The target was a polymerase nucleotidyl transferase domain-containing protein from Bacillota, or possibly one domain of it: MPGQNHQISELESIMHRNNLFKKFKLSKLGVFGSTARGEVSNDIDILIEDNVDYRSLSVFRDELQKLTNIHIDIVIEKYANPIVLHRAKKEIIYVTEH

The starting design was a 94-residue minibinder: MRYRIEARDLYRMIRIINSAMIRLLDEGLEGSPEVEEYFRLFRRASDLLVRLIDQGIIDPDAGDPEKGEIIEISEEDYREFERIRAALERLLAQ

Folding the sequences together gives this model.
């Protein structure tokens, strides 16, 4: 049963309302894992494909955790284990700036 | 000629390289020569893994990467595996 479209929609709303795409120079978020599969989840797994420095992404994660009150796990594409990346890409749902 | 390795040894090597690199990034050393060396080694190990997946030797959808699966690889891939291991040992001995 699809039960998590609201969670991704809420994430998208939070990103736009707080102008986080522009603030952190992000074009999109790749949501994967249980949230992308529509399962009830206490974590949101996000793949970052944009080339943003590690320190900026750490601040972004902390801010997003505060705004969502949900644990955020960031996977940076260029540092990602190939098996993790392969599996994530099969289920990924993108939240975009536009 | 075919050589035998445990697939988990390649996975462990990638994990060790990644952990070392992330530790250095957490210390504020992004862009340092040391992070760059680990990143290049990470790319070599990842390229080897991708090559073995593309050849059908490793199934990326198999459940447990820590299972002690024995795989048979080419001499060329075995030599690359051993070169990566040696390079990692040198980096970690710093």
């Amino acid at each position: 049963m699809p039960g998590q479209n609201h969670q991704i929609s809420e994430l998208e709303s939070i990103m736009h309302r707080n102008n986080l795409f522009k603030k952190f120079k992000l074009s999109k978020l790749g949501v994967f894992g249980s949230t992308a599969r529509g399962e009830v989840s206490n974590d949101i797994d996000i793949l970052i494909e944009d080339n943003v420095d590690y320190r900026s992404l750490s601040v972004f994660r902390d801010e997003l955790q505060k705004l969502t009150n949900i644990h955020i796990d960031i996977v940076i594409e260029k540092y990602a284990n190939p098996i993790v990346l392969h599996r994530a890409k099969k289920e990924i749902i993108y939240v975009t700036e536009h | 000629m075919r050589y035998r390795i445990e697939a988990r040894d390649l996975y462990r090597m990638i994990r060790i390289i990644n952990s070392a690199m992330i530790r250095l990034l957490d210390e504020g050393l992004e862009g340092s020569p040391e992070v760059e060396e680990y990143f290049r080694l990470f790319r070599r190990a990842s390229d080897l893994l991708v090559r073995l997946i593309d050849q059908g030797i490793i199934d990326p959808d198999a459940g447990d990467p820590e299972k002690g699966e024995i795989i048979e690889i080419s001499e060329e891939d075995y030599r690359e595996f051993e070169r990566i291991r040696a390079a990692l040992e040198r980096l970690l001995a710093q």

The site combined the target's Asp53, Tyr54 and Arg55, a loop from Lys78 to Asn81, and a helical stretch bearing Pro82, Ile83, His86, Arg87 and Lys90. The binder met it with its first two helices and nearby loops. Each round tested one mutation against the best design so far, called the reference. All structures and outcomes were computed, and none was confirmed by experiment.

## Round 1: E30V

The model predicted greatly impaired binding for E30V. The binder's loop residue Glu30 had rested against the target's Asp53, despite their shared negative charge, and hydrogen-bonded to the backbone of Tyr54. With valine, the binder could not be placed reliably, so it was only a guess that the bond outweighed the repulsion.

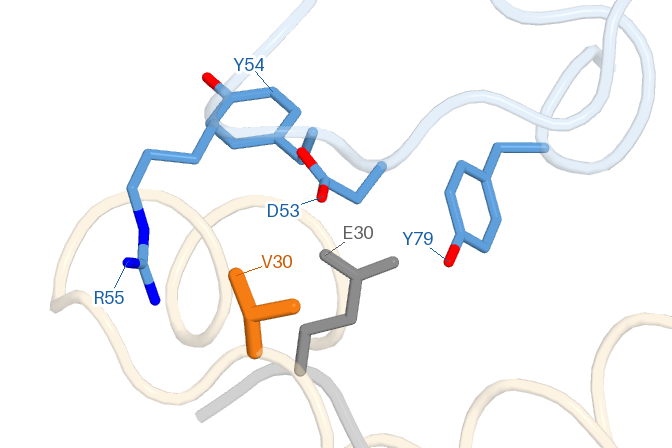
E30V, with the old side chain in gray, the new one in orange, and the target's Asp53, Tyr54, Arg55 and Tyr79 in blue. The close-ups each come from a single predicted structure, whose polar contacts are dashed; the text follows the consensus of the predictions, so the two can differ.

## Round 2: Y3A

The predicted affinity of the Y3A variant came out far ahead of the reference. Position 3 lay in the binder's first strand, where neither tyrosine nor alanine kept a steady hold on the target, so the contacts did not explain the gain. Y3A was carried forward.

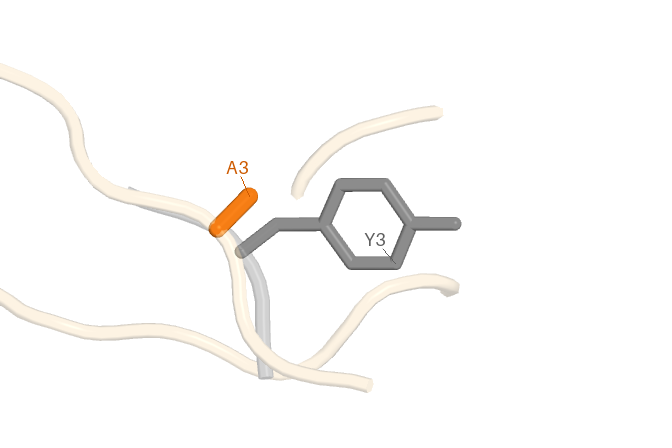
Y3A, with no target residue near enough to be drawn.

## Round 3: G63A

Given G63A, the variant was expected to surpass the reference in binding, and it became the new reference. This binder loop position made a backbone hydrogen bond to the target's Arg87 both before and after. Alanine allows fewer backbone conformations than glycine, so it may have steadied the loop while adding little bulk.

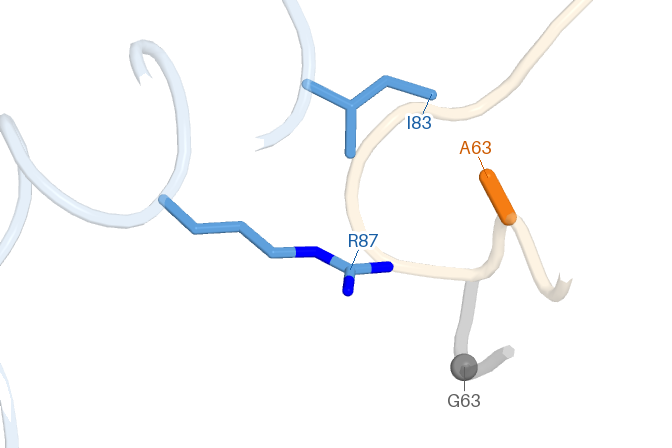
G63A near the target's Ile83 and Arg87, with the old binder laid onto the new pose.

## Round 4: F42I

F42I probably impaired binding, according to the model. Phe42, in the binder's second helix, had packed against the target's Tyr79 and Ala80, whereas isoleucine only grazed Tyr79. The binder's Ile14 and Phe39 picked up contacts with the target's Asn81 and Lys78, respectively, but these apparently could not replace the broad aromatic ring.

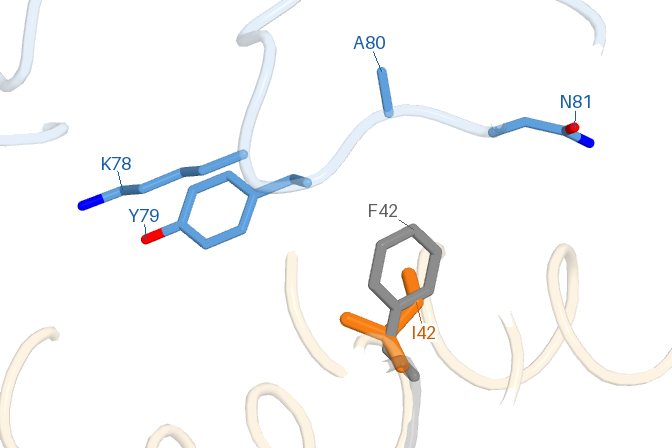
F42I beside the target's Lys78, Tyr79, Ala80 and Asn81.

## Round 5: P60I

For P60I, the model pointed to weaker binding. The binder's loop residue Pro60 had leaned on the target's His86 and made a backbone hydrogen bond to Arg87. Isoleucine kept both and also reached Ile83, so lost contacts were not the explanation. Proline's ring may have helped to hold the loop in shape.

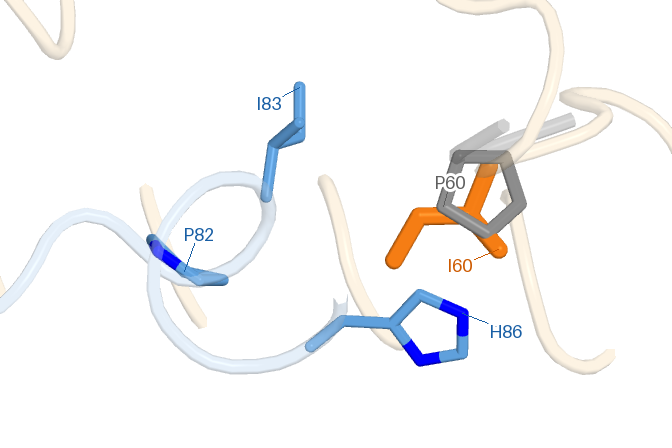
P60I with the target's Pro82, Ile83 and His86.

## Round 6: I22Y

In computed affinity, I22Y came out about even with the reference. Ile22, in the binder's first helix, had only brushed the target's Tyr54, while tyrosine settled against both Tyr54 and Tyr79. The extra aromatic contact brought no clear benefit, and the mutation was not kept.

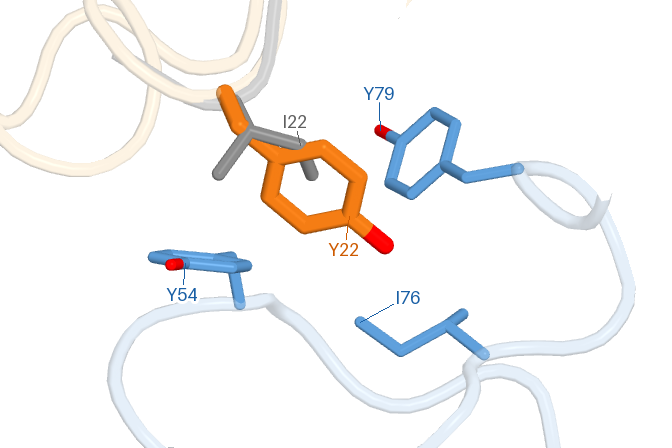
I22Y with the target's Tyr54, Ile76 and Tyr79.

## Round 7: F42V

With F42V, binding was expected to fall far short of the reference. Valine lost the phenylalanine's hold on the target's Tyr79 and Ala80 altogether, although the binder's Ile14 again met the target's Asn81. One carbon smaller than isoleucine, valine was probably too short to reach from the second helix to the target loop.

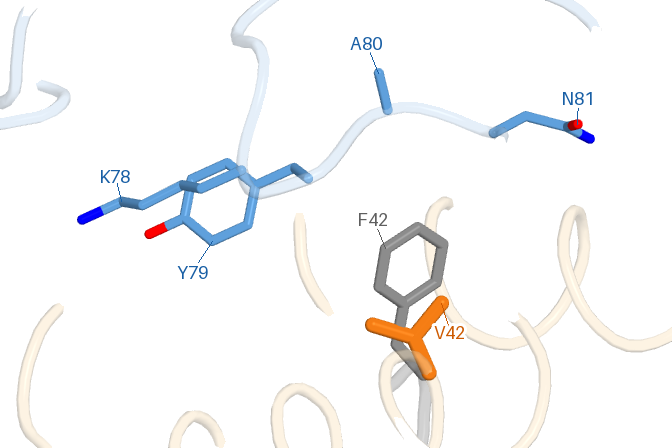
F42V and the target loop from Lys78 to Asn81.

## Round 8: F42L

F42L probably weakened binding, the calculation suggested. Leucine preserved the packing against the target's Tyr79 but gave up Ala80. The penalty was milder than with valine, consistent with a larger aliphatic side chain doing part of the ring's job. Phe42 stayed.

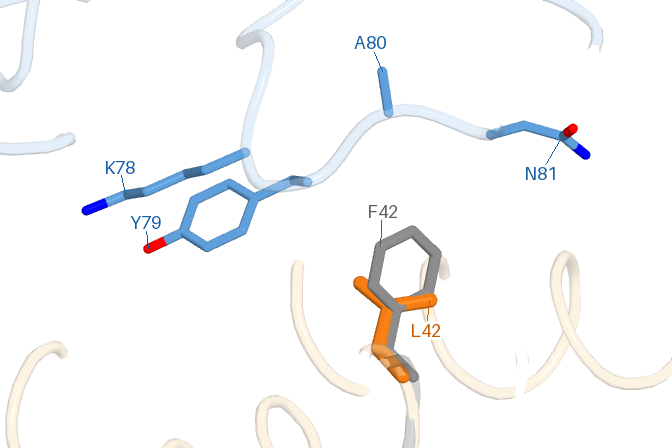
F42L alongside the target's Lys78, Tyr79, Ala80 and Asn81.

## Round 9: A63Q

The prediction for A63Q was impaired binding. Ala63 had made a backbone hydrogen bond to the target's Arg87, but glutamine made no lasting contact, and the bond passed to the binder's Ala62. The longer side chain may have shifted a loop better suited to a small residue.

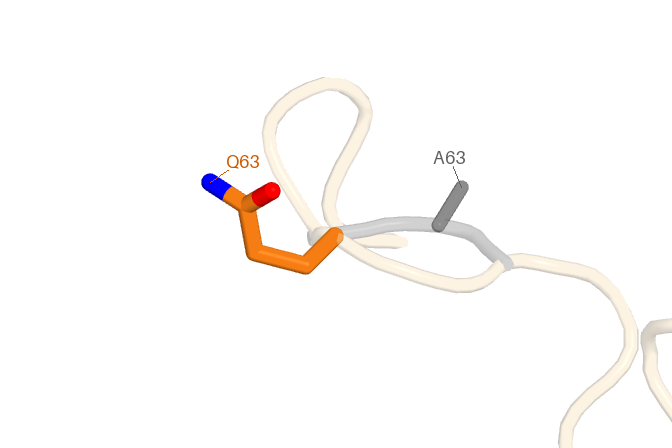
A63Q, with the old binder laid onto the new pose and no target residue close enough to show.

## Round 10: M21Y

The modelled affinity of the M21Y variant came out far behind the reference. Both methionine and tyrosine, in the binder's first helix, lay against the target's Tyr79, so the contacts left the drop unexplained. Possibly the flexible methionine fitted a space that a rigid ring with a polar tip could not fill comfortably.

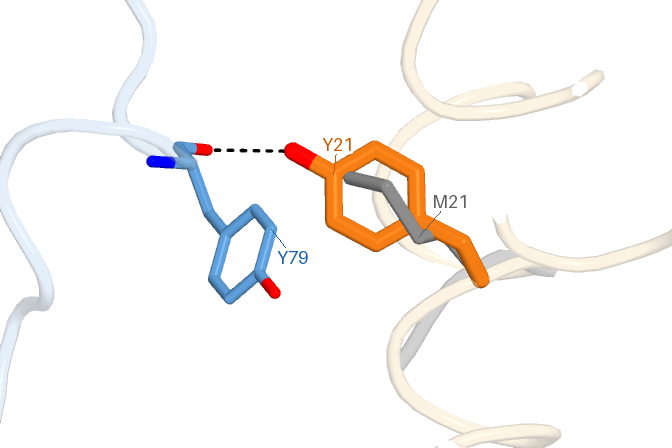
M21Y next to the target's Tyr79.

## Round 11: F42T

Given F42T, the variant was expected to bind far less well than the reference. Like valine, threonine lost touch with the target's Tyr79 and Ala80, while the binder's Ile14 gained a contact with Asn81. The two similarly shaped residues both fared badly, suggesting that short reach mattered more than polarity.

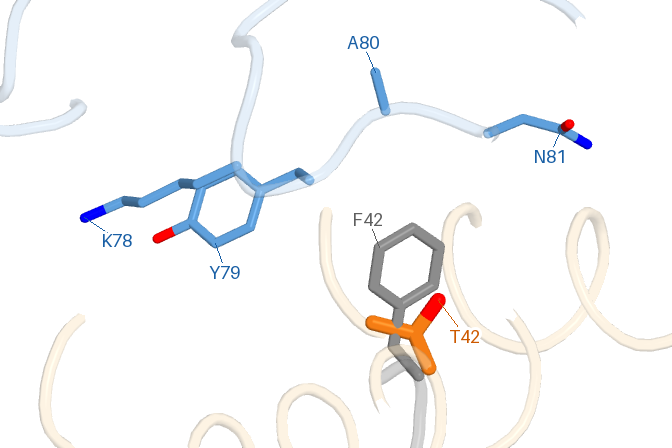
F42T with the target's Lys78, Tyr79, Ala80 and Asn81.

## Round 12: N18Q

N18Q probably improved binding, by the model's account, and was carried forward. Asn18, in the binder's first helix, had hydrogen-bonded to the backbone of the target's Tyr79, and glutamine did the same. It carries the same amide on a chain one carbon longer, which may have allowed a more relaxed bond geometry.

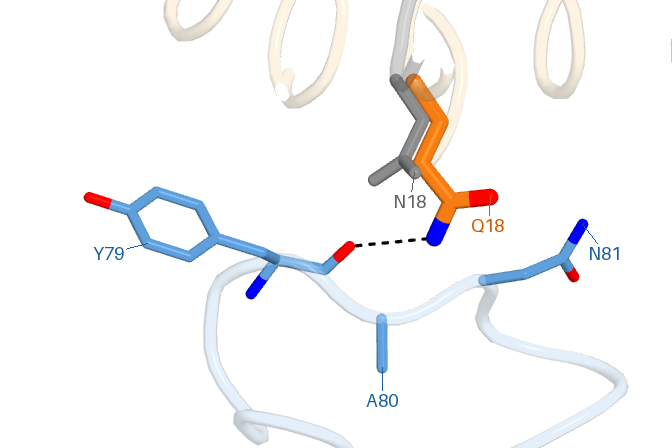
N18Q near the target's Tyr79, Ala80 and Asn81.

## Round 13: D26E

The model returned essentially unaltered binding for D26E. Asp26, in the binder's first helix, had both touched the target's Tyr54 and hydrogen-bonded to it. Glutamate kept only the packing, which hinted that this bond contributed little. The reference retained aspartate.

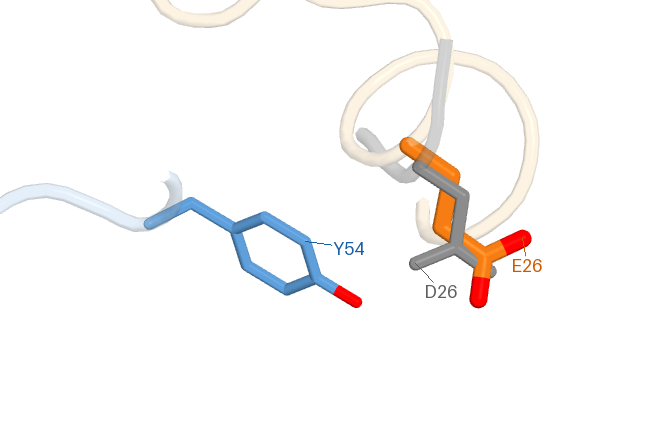
D26E beside the target's Tyr54.

## Round 14: V35F

Set against the reference, V35F came out roughly level in predicted affinity. Val35, in the binder's second helix, had made no consistent contact, whereas phenylalanine reached the target's Tyr79. Several binder residues already surrounded that tyrosine, so another perhaps had little to add. The mutation was set aside.

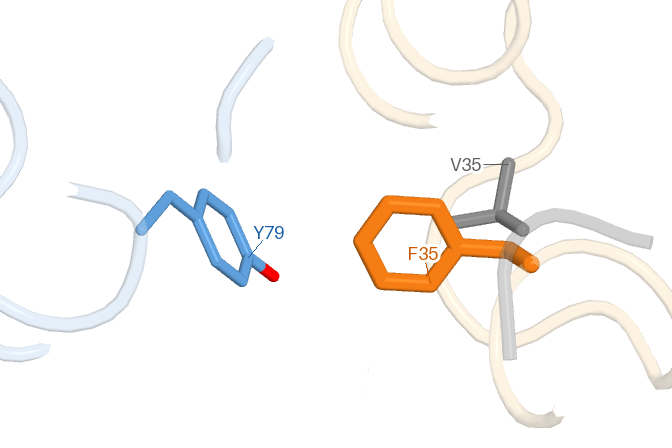
V35F with the target's Tyr79.

## Round 15: L25E

With L25E, the variant was expected to fall far below the reference in binding. Leu25, in the binder's first helix, had bridged the target's Tyr54 and Tyr79, but glutamate touched only Tyr54. A hydrogen bond that the binder's Glu30 had by then formed with Tyr79 also vanished, though Ile14 gained contact with the target's Asn81. A charged group was probably a poor substitute for a nonpolar one between two aromatic rings.

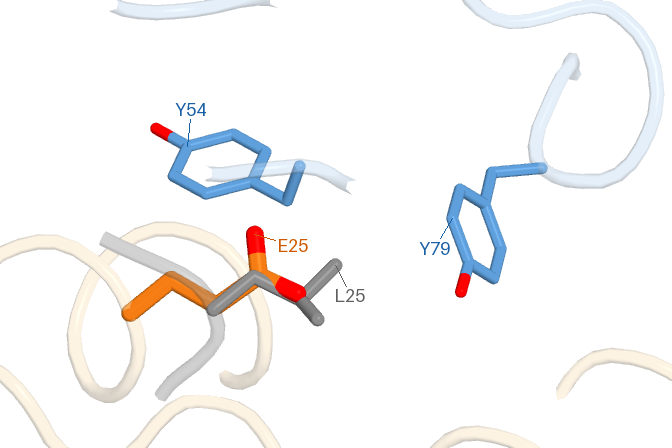
L25E with the target's Tyr54 and Tyr79.

## Round 16: E82R

E82R probably made no difference to binding, as modelled. Neither glutamate nor arginine at this position in the binder's third helix engaged the target steadily, which would explain why reversing the charge mattered so little. The reference was unchanged.

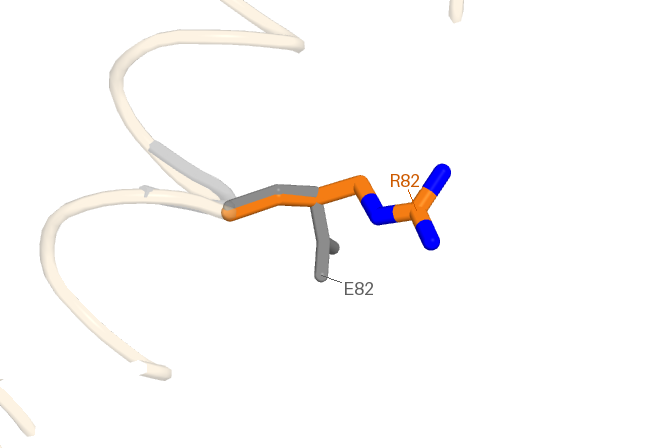
E82R, with no target residue within drawing range.

## What the target wanted from a binder

The best design overall was: MRARIEARDLYRMIRIIQSAMIRLLDEGLEGSPEVEEYFRLFRRASDLLVRLIDQGIIDPDAADPEKGEIIEISEEDYREFERIRAALERLLAQ

It carried Y3A+G63A+N18Q and was predicted to bind far better than the starting design, with a confidently modelled interface.

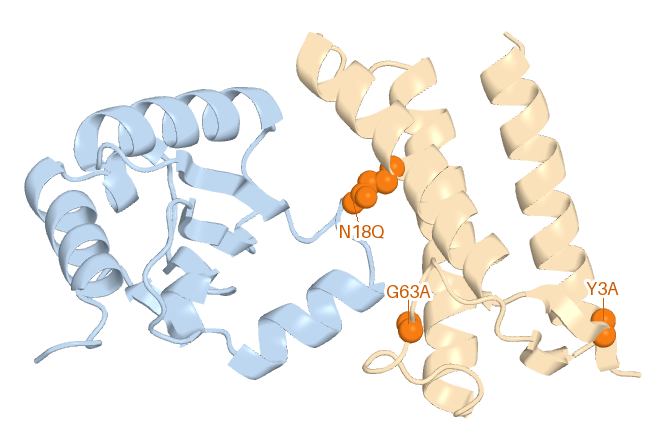
The final complex, with the target in pale blue, the binder in pale orange and the side chains of Y3A+G63A+N18Q as orange spheres.

The predictions favored a closely fitted nonpolar surface around the target's Tyr79, built from a flexible methionine at binder position 21, leucine at 25 and a full aromatic ring at 42. They also preferred glutamine at 18 for bonding to the Tyr79 backbone, and glutamate over valine at 30, where it bonded to both target tyrosines. The binder's Phe39 also met Tyr79, and its Tyr11, Ser46, Leu49 and Val50 covered the target's Pro82 and Ile83, but these positions were never varied.

Near the target's His86 and Arg87, the model favored a binder loop with proline at 60 and alanine at 63, while the untested Asp61 supplied a salt bridge to the target's Lys90. Away from the interface, alanine was strongly preferred to tyrosine at binder position 3, for reasons the contacts did not reveal.

The changes to avoid, on these predictions, were shrinking Phe42, putting a charge at 25, placing tyrosine at 21 and adding bulk at 60 or 63. Extra aromatic rings at 22 and 35 made new contacts without improving predicted binding.